How does a small protein settle onto a surface that is both greasy and charged? This site on rubredoxin-NAD(+) reductase from Pseudomonadota mixes methionines, prolines and isoleucines with lysines, arginines and glutamates. A binder has to cover the nonpolar patches without burying charges that have no partner.

The target sequence: MNLVIIGTGMAGYTLAREVRKKDPLARITLITRDNGDSYSKPMLSNALAVGKSPEQLILSPAAKMAAQYDLQVLVQTQVTGIDRDRQQVLTDQGPVDYDQLVLAWGAEQLHLPTAGDGADQVVRVNQIHDYQLFRERLAKADRVAIIGPGLIGCEFANDLLHADKQVTVIGPDPWPLASLLPETAGRFVEQKLTAAGVQWQLGQTVARIDQAKAGFTLTLSDDQHLEVDLVLSAVGLRPNVDLASAAGLTVSRGIVVNPLGQTDDPRISALGDCAQYGERWLPYIMPIMHAARALAATLTGTPTDIVFPLMPVAVKTPAVPISLVPAPPGARWSFIEQDEGLVGRAKLDERTVGFVLLGPQTLRQSLVKELS

The starting minibinder, 72 residues long: MIDFDDEDDVEEIVDAIIRAGRRFGFLDLSSDDFDDDTIDDVEFAYEMFDPEEISLEDIAENIFFILIANRS

Predicted starting complex, target first:
Amino acid sequence: MNLVIIGTGMAGYTLAREVRKKDPLARITLITRDNGDSYSKPMLSNALAVGKSPEQLILSPAAKMAAQYDLQVLVQTQVTGIDRDRQQVLTDQGPVDYDQLVLAWGAEQLHLPTAGDGADQVVRVNQIHDYQLFRERLAKADRVAIIGPGLIGCEFANDLLHADKQVTVIGPDPWPLASLLPETAGRFVEQKLTAAGVQWQLGQTVARIDQAKAGFTLTLSDDQHLEVDLVLSAVGLRPNVDLASAAGLTVSRGIVVNPLGQTDDPRISALGDCAQYGERWLPYIMPIMHAARALAATLTGTPTDIVFPLMPVAVKTPAVPISLVPAPPGARWSFIEQDEGLVGRAKLDERTVGFVLLGPQTLRQSLVKELS
Amino acid sequence: MIDFDDEDDVEEIVDAIIRAGRRFGFLDLSSDDFDDDTIDDVEFAYEMFDPEEISLEDIAENIFFILIANRS
Repeated sequence: MNLVIIGTGMAGYTLAREVRKKDPLARITLITRDNGDSYSKPMLSNALAVGKSPEQLILSPAAKMAAQYDLQVLVQTQVTGIDRDRQQVLTDQGPVDYDQLVLAWGAEQLHLPTAGDGADQVVRVNQIHDYQLFRERLAKADRVAIIGPGLIGCEFANDLLHADKQVTVIGPDPWPLASLLPETAGRFVEQKLTAAGVQWQLGQTVARIDQAKAGFTLTLSDDQHLEVDLVLSAVGLRPNVDLASAAGLTVSRGIVVNPLGQTDDPRISALGDCAQYGERWLPYIMPIMHAARALAATLTGTPTDIVFPLMPVAVKTPAVPISLVPAPPGARWSFIEQDEGLVGRAKLDERTVGFVLLGPQTLRQSLVKELS
Repeated sequence: MIDFDDEDDVEEIVDAIIRAGRRFGFLDLSSDDFDDDTIDDVEFAYEMFDPEEISLEDIAENIFFILIANRS
């Protein structure tokens, strides 16, 4: 089998390893536009807390991955299209033939249009090279604005406190993590992160970003001005679907796949942050692990449905650790303060259908069991 | 270096993961949080690392972030 995987993130390399375990003779080629190094993406928003430089987050160079799993890794290679009739990936280095193709190129940060002559200097962190740039600029910055009080923004805000930065998180949300947390829980998180040193501009958007003599001037939606040295945007992820759509594959929020991980083309599958598993988009690491095992079995001749266990969402904010399972609309929330933390349960018809666990995480497994 | 058929080795990596989690405010982590399904996930994640190049402490820290990166 001639297997081509586009992407060398955790999804691409995990799939390559799982296929190699099952088929020692498969030809496995990975394609990436960067250097192809293996790294732990979840650590990008916690690297300061653990005292790691960007270089220390690299787990294995591409050459070692290639040698260990008998892979061909095409680095510094930009994919420009997919020719389904010829079964070729089109690249700036020439076409690459495939028997089976897997799309594993991930997601990207949303770009919100912002006025001002400083707007093009906003940093976004999607990959390790973005983080390297961020750390270089951070070394010269004291005052950091983070646009987006969501999961990623809150993790970066907490992490930056470990480097003694003045951190302001800005967004239209009424409380942090408003898309994931009910008000009582969101206000508890806000209080804990404020006590740790995070400043907030909630209920606000950034109308413009102008270069200043030292740093930037942000003009907020209420005409307030903030002076900062660095702006990080963390307003959300968008699955990268453009090349799949141009190739005529069905896309929605992500690249739509069936229970086997296959697109509309039986020779093309998708995995990771670019994939949409039926109606679900799961931009998290554990779904990658479950999907990679099942897809590897399917690609090597044993059709296997991708099945996801119940997986609580975690937000890695050491000042207030968070685990949650979102509740469906209409559920009623109740809250108990316990052990300097907060436990919230969402109920429908006397059944627990969601939870939030803030601070101590000792109840996590018992709360998961309540949902089953 | 970790043999997941050896109970002492499993205890060693679980203890290292617990230490990593506690440094991040997960102060009440214990071996009771690691059921058989969780240990299977630890084993799967462990395969991503070269134990000859990366210390057990660093591997365990990475596994903590993988398992806690919106999952438990």

All structures here are computed, and the effects on binding are predicted from those models rather than measured.

Q: What happens with F44Y, in the binder's second helix?

A: The change is predicted to be neutral. F44 lies against target residues T14, E18, M289 and R293. Tyrosine keeps those neighbors, reaches R17 and adds a hydrogen bond to the M289 backbone. That bond may only repay the cost of taking the hydroxyl out of water. The starting design remains the current lead.

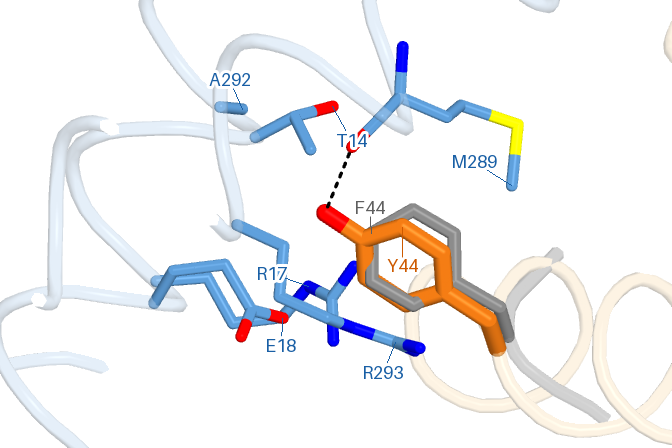
F44Y beside target T14, R17, E18, M289 and R293, with the old side chain in gray, the new one in orange and target residues in blue. These views use one predicted model apiece and draw its polar contacts as dashes; the discussion ignores those that don't recur across predictions.

Q: How does F26W, in a binder loop, fare?

A: This too is predicted to be neutral. Either ring rests against target P321 and Q361, so the larger one finds no new partner. Elsewhere, binder E47 loses a backbone hydrogen bond to target Y69. F26 stays.

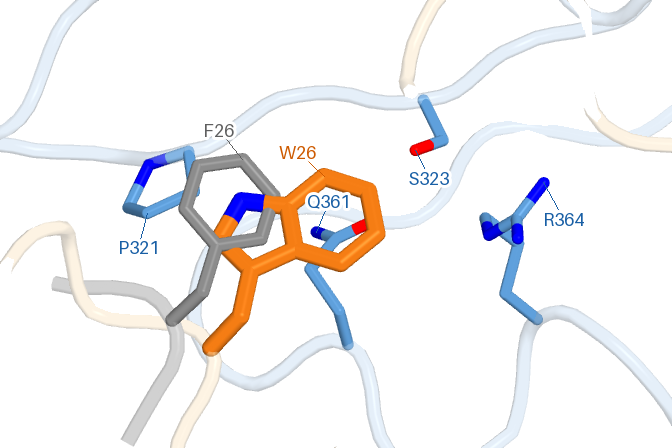
F26W with target P321, S323, Q361 and R364.

Q: What about F24S in the first helix together with E61M in the third?

A: This design is a better predicted binder. F24 contacts target N46, V50 and P318, whereas serine only grazes P318. Binder position 61 trades contact with target V50 for a light touch on M43. The nearby binder loop also changes partners, with F26 meeting target K316 and L27 meeting Q361 and R364.

Removing a bulky ring may let that loop settle differently, but neither change is tested alone, so the credit cannot be divided. Both enter the current lead.

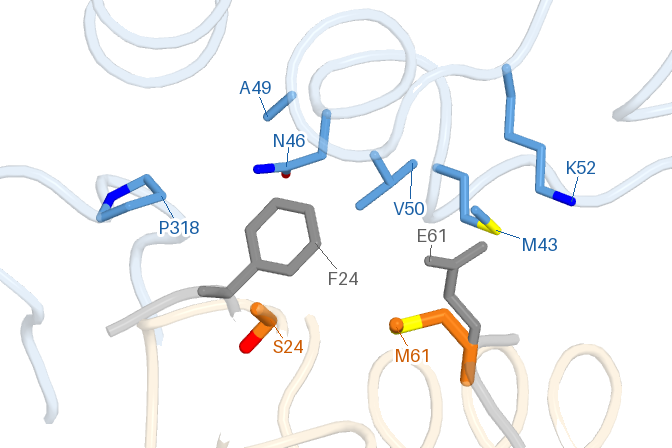
F24S and E61M near target M43, N46, V50 and P318.

Q: What comes of pairing F44L with N70H, in the binder's tail?

A: The pair is predicted to be deleterious. Leucine keeps target M289 but gives up T14, E18 and R293, along with a backbone hydrogen bond to R17. Histidine retains the asparagine's contacts with target Y284 and V313 and adds a hydrogen bond to the A314 backbone. Losing the ring plausibly outweighs that gain, though the histidine could share the blame. Neither change is kept.

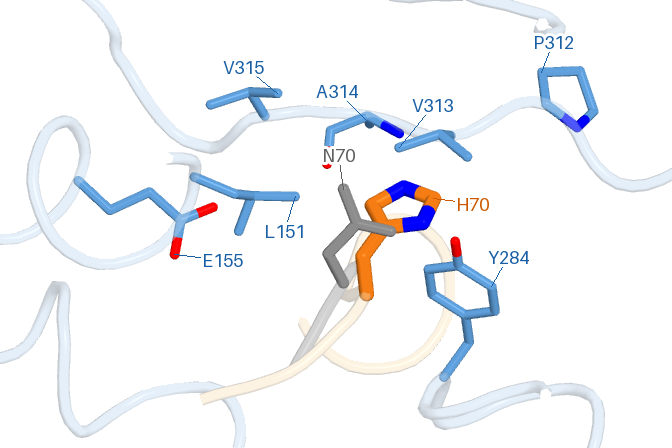
N70H among target Y284, V313 and A314.

Q: And F44N on its own?

A: The result is a poorer predicted binder. Of the ring's target partners, the small, polar asparagine holds only R293. Since tyrosine is tolerated here, the likely lesson is that this patch needs a broad aromatic face spanning several side chains. The current lead keeps F44.

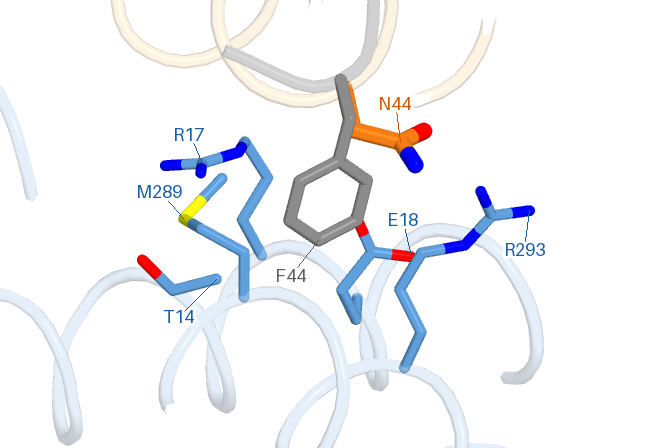
F44N facing target T14, R17, E18, M289 and R293.

Q: What does E47L do in the second helix?

A: It is predicted to be severely damaging. E47 forms salt bridges with target R17 and K21. Leucine still leans on R17 and keeps the backbone hydrogen bond to target Y69, but it cannot pair with a positive charge. Those pairings seem to matter much more than any repulsion from the target's nearby E18. E47 stays.

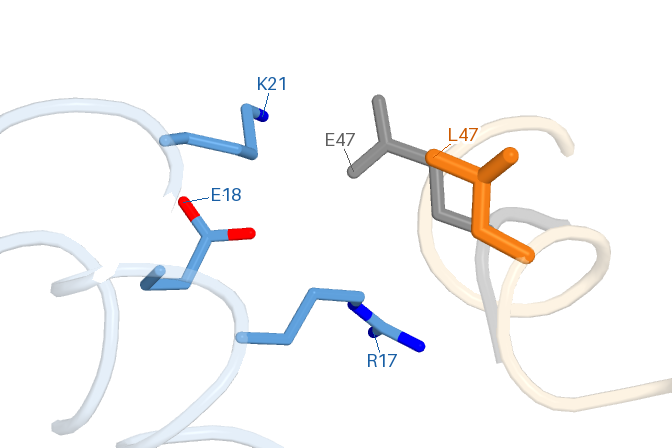
E47L next to target R17, E18 and K21.

Q: How do D41Q and M48V, both in the second helix, work out?

A: Together they make a far poorer predicted binder. Glutamine preserves the contact with target M286 but loses the aspartate's salt bridge to R293. M48 reaches target M10 and M289, while the shorter valine meets R17 instead. Lost charge pairing, lost nonpolar contact and valine's lower helix propensity could all contribute. Both changes are dropped.

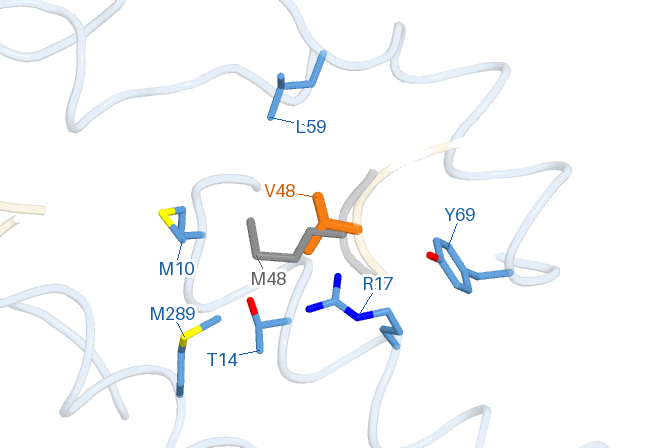
M48V with target M10, R17 and M289.

Q: What is the effect of F65Y, in the third helix?

A: The change is predicted to be beneficial. Like phenylalanine, tyrosine sits against target M43, N46 and K316. It exchanges V50 for P42 and forms a hydrogen bond to N46. A ring with a polar tip appears to suit this partly polar spot. Farther away, binder D33 gains a salt bridge with target R364, which may also help. Y65 joins the current lead.

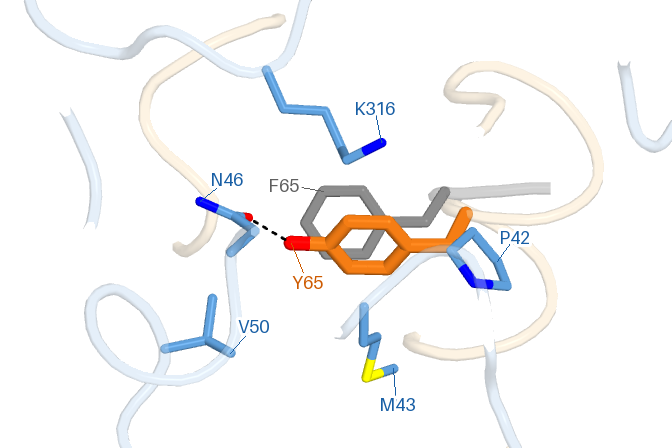
F65Y among target P42, M43, N46, V50 and K316.

Q: Where does R71L, in the tail, leave the design?

A: Leucine is predicted to be tolerated, with no clear gain. R71 touches target I152, and leucine adds L151, L237, P283 and Y284. Other contacts disappear, including that of binder L67 with target M286, so gains and losses may cancel. The current lead retains R71.

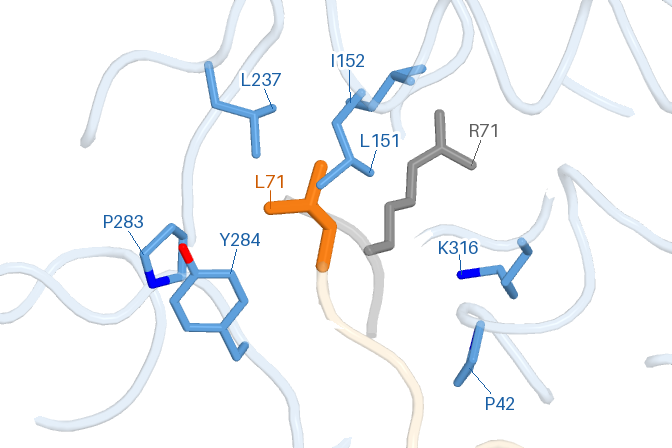
R71L near target L151, I152, L237, P283 and Y284.

Q: What does F26Y do in its loop?

A: This change is predicted to be deleterious. In the current lead, F26 nestles against target N46, K316 and P318, and tyrosine keeps only K316. The hydroxyl may prevent the ring from seating in the same way. The neutral F26W result comes from a design in which this residue has different neighbors, so that tolerance need not carry over. Phenylalanine stays.

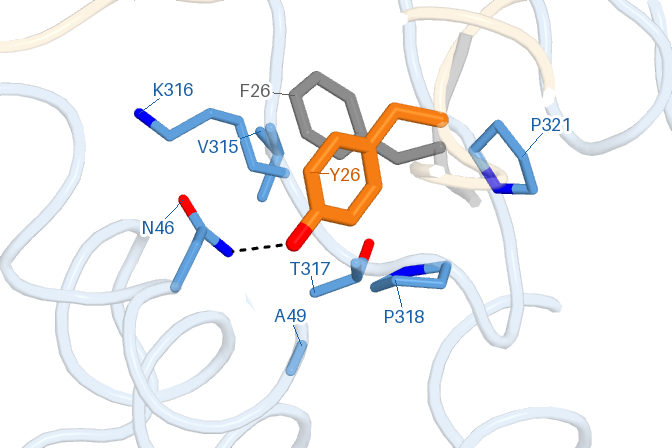
F26Y beside target N46, K316 and P318.

Q: How about D41T, in the second helix?

A: Threonine gives a poorer predicted binder. Both residues touch target M286, and the earlier salt bridge to R293 is absent from the current lead's model, so the direct contacts do not explain the result. Losing a negative charge near R293, or placing a beta-branched residue in a helix, might be responsible. D41 is retained.

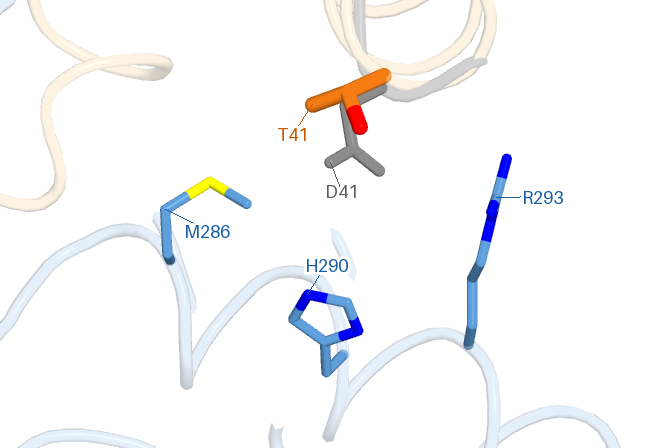
D41T with target M286, H290 and R293.

Q: What follows from L67V, in the third helix?

A: It is predicted to be advantageous. Leucine and valine both contact target M286, and the differences appear elsewhere. Binder A69 gains a backbone-to-backbone hydrogen bond with target A314, binder N70 bonds to the M286 backbone, and binder F26 reaches A314. The shorter side chain may let the helix end and tail fit more snugly. V67 is carried into the current lead.

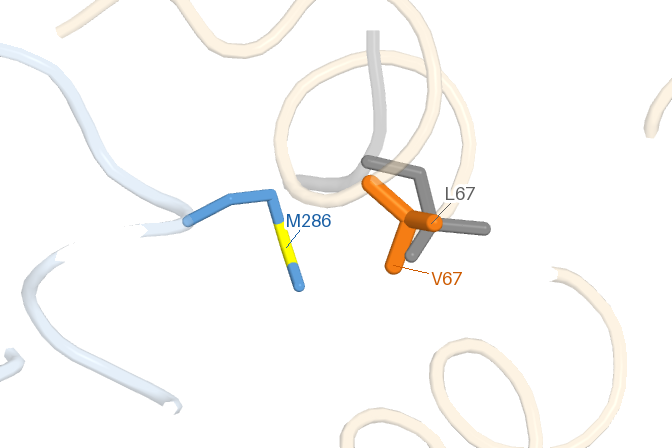
L67V against target M286.

Q: What happens with S72I, at the binder's C-terminus?

A: Isoleucine is predicted to be damaging. S72 rests on target I285 and makes a backbone hydrogen bond to K316. Isoleucine loses that bond and merely brushes its surroundings, including target I152, Y284, I285 and the charged K41 and D273. Binder N70 and R71 also lose contacts, suggesting that the extra bulk unsettles the tail. S72 stays.

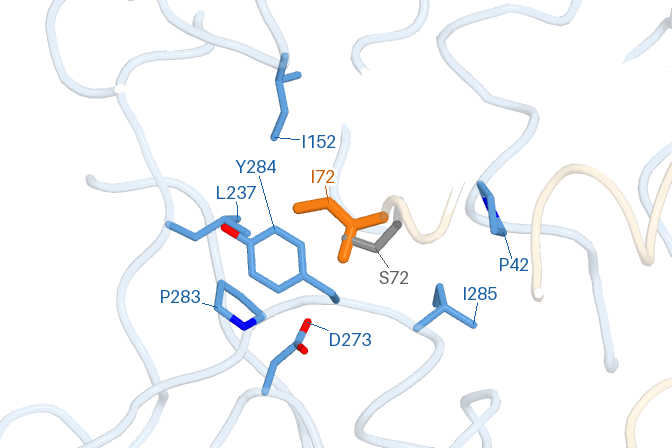
S72I near target I152, L237, D273, P283, Y284 and I285.

The best design overall carries F24S, E61M, F65Y and L67V. It is a far better predicted binder than the starting design, and its interface is modelled with confidence.

Its sequence: MIDFDDEDDVEEIVDAIIRAGRRSGFLDLSSDDFDDDTIDDVEFAYEMFDPEEISLEDIAMNIFYIVIANRS

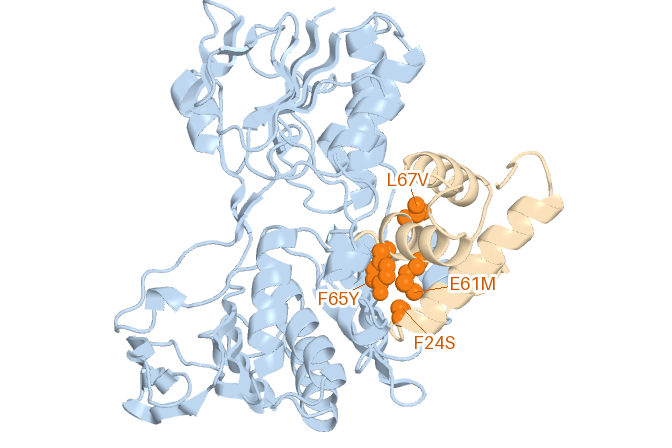
The whole final complex, with the target in pale blue, the binder in pale orange and the side chains that differ from the start as orange spheres.

So what does this target want? On the binder's second helix, the predictions favor an aromatic ring at 44, spread across target T14, E18, M289 and R293, and a negative charge at 47, facing target R17 and K21. They prefer aspartate to threonine at 41. A long nonpolar side chain at 48, reaching target M10 and M289, also looks useful, though that evidence comes from a paired change.

On the third helix, they favor tyrosine at 65, hydrogen bonded to target N46, and a compact valine at 67 against target M286. Binder S24 and M61 are supported only as a pair. In the loops, phenylalanine suits position 26 and serine suits 72, while 71 accepts either arginine or leucine.

The predictions argue against replacing the ring at 44 with something small, removing the charge at 47, adding a hydroxyl at 26 or putting a bulky hydrophobe at 72. Extra contacts at one residue are no guarantee of a predicted gain, so check what each change costs across the rest of the interface.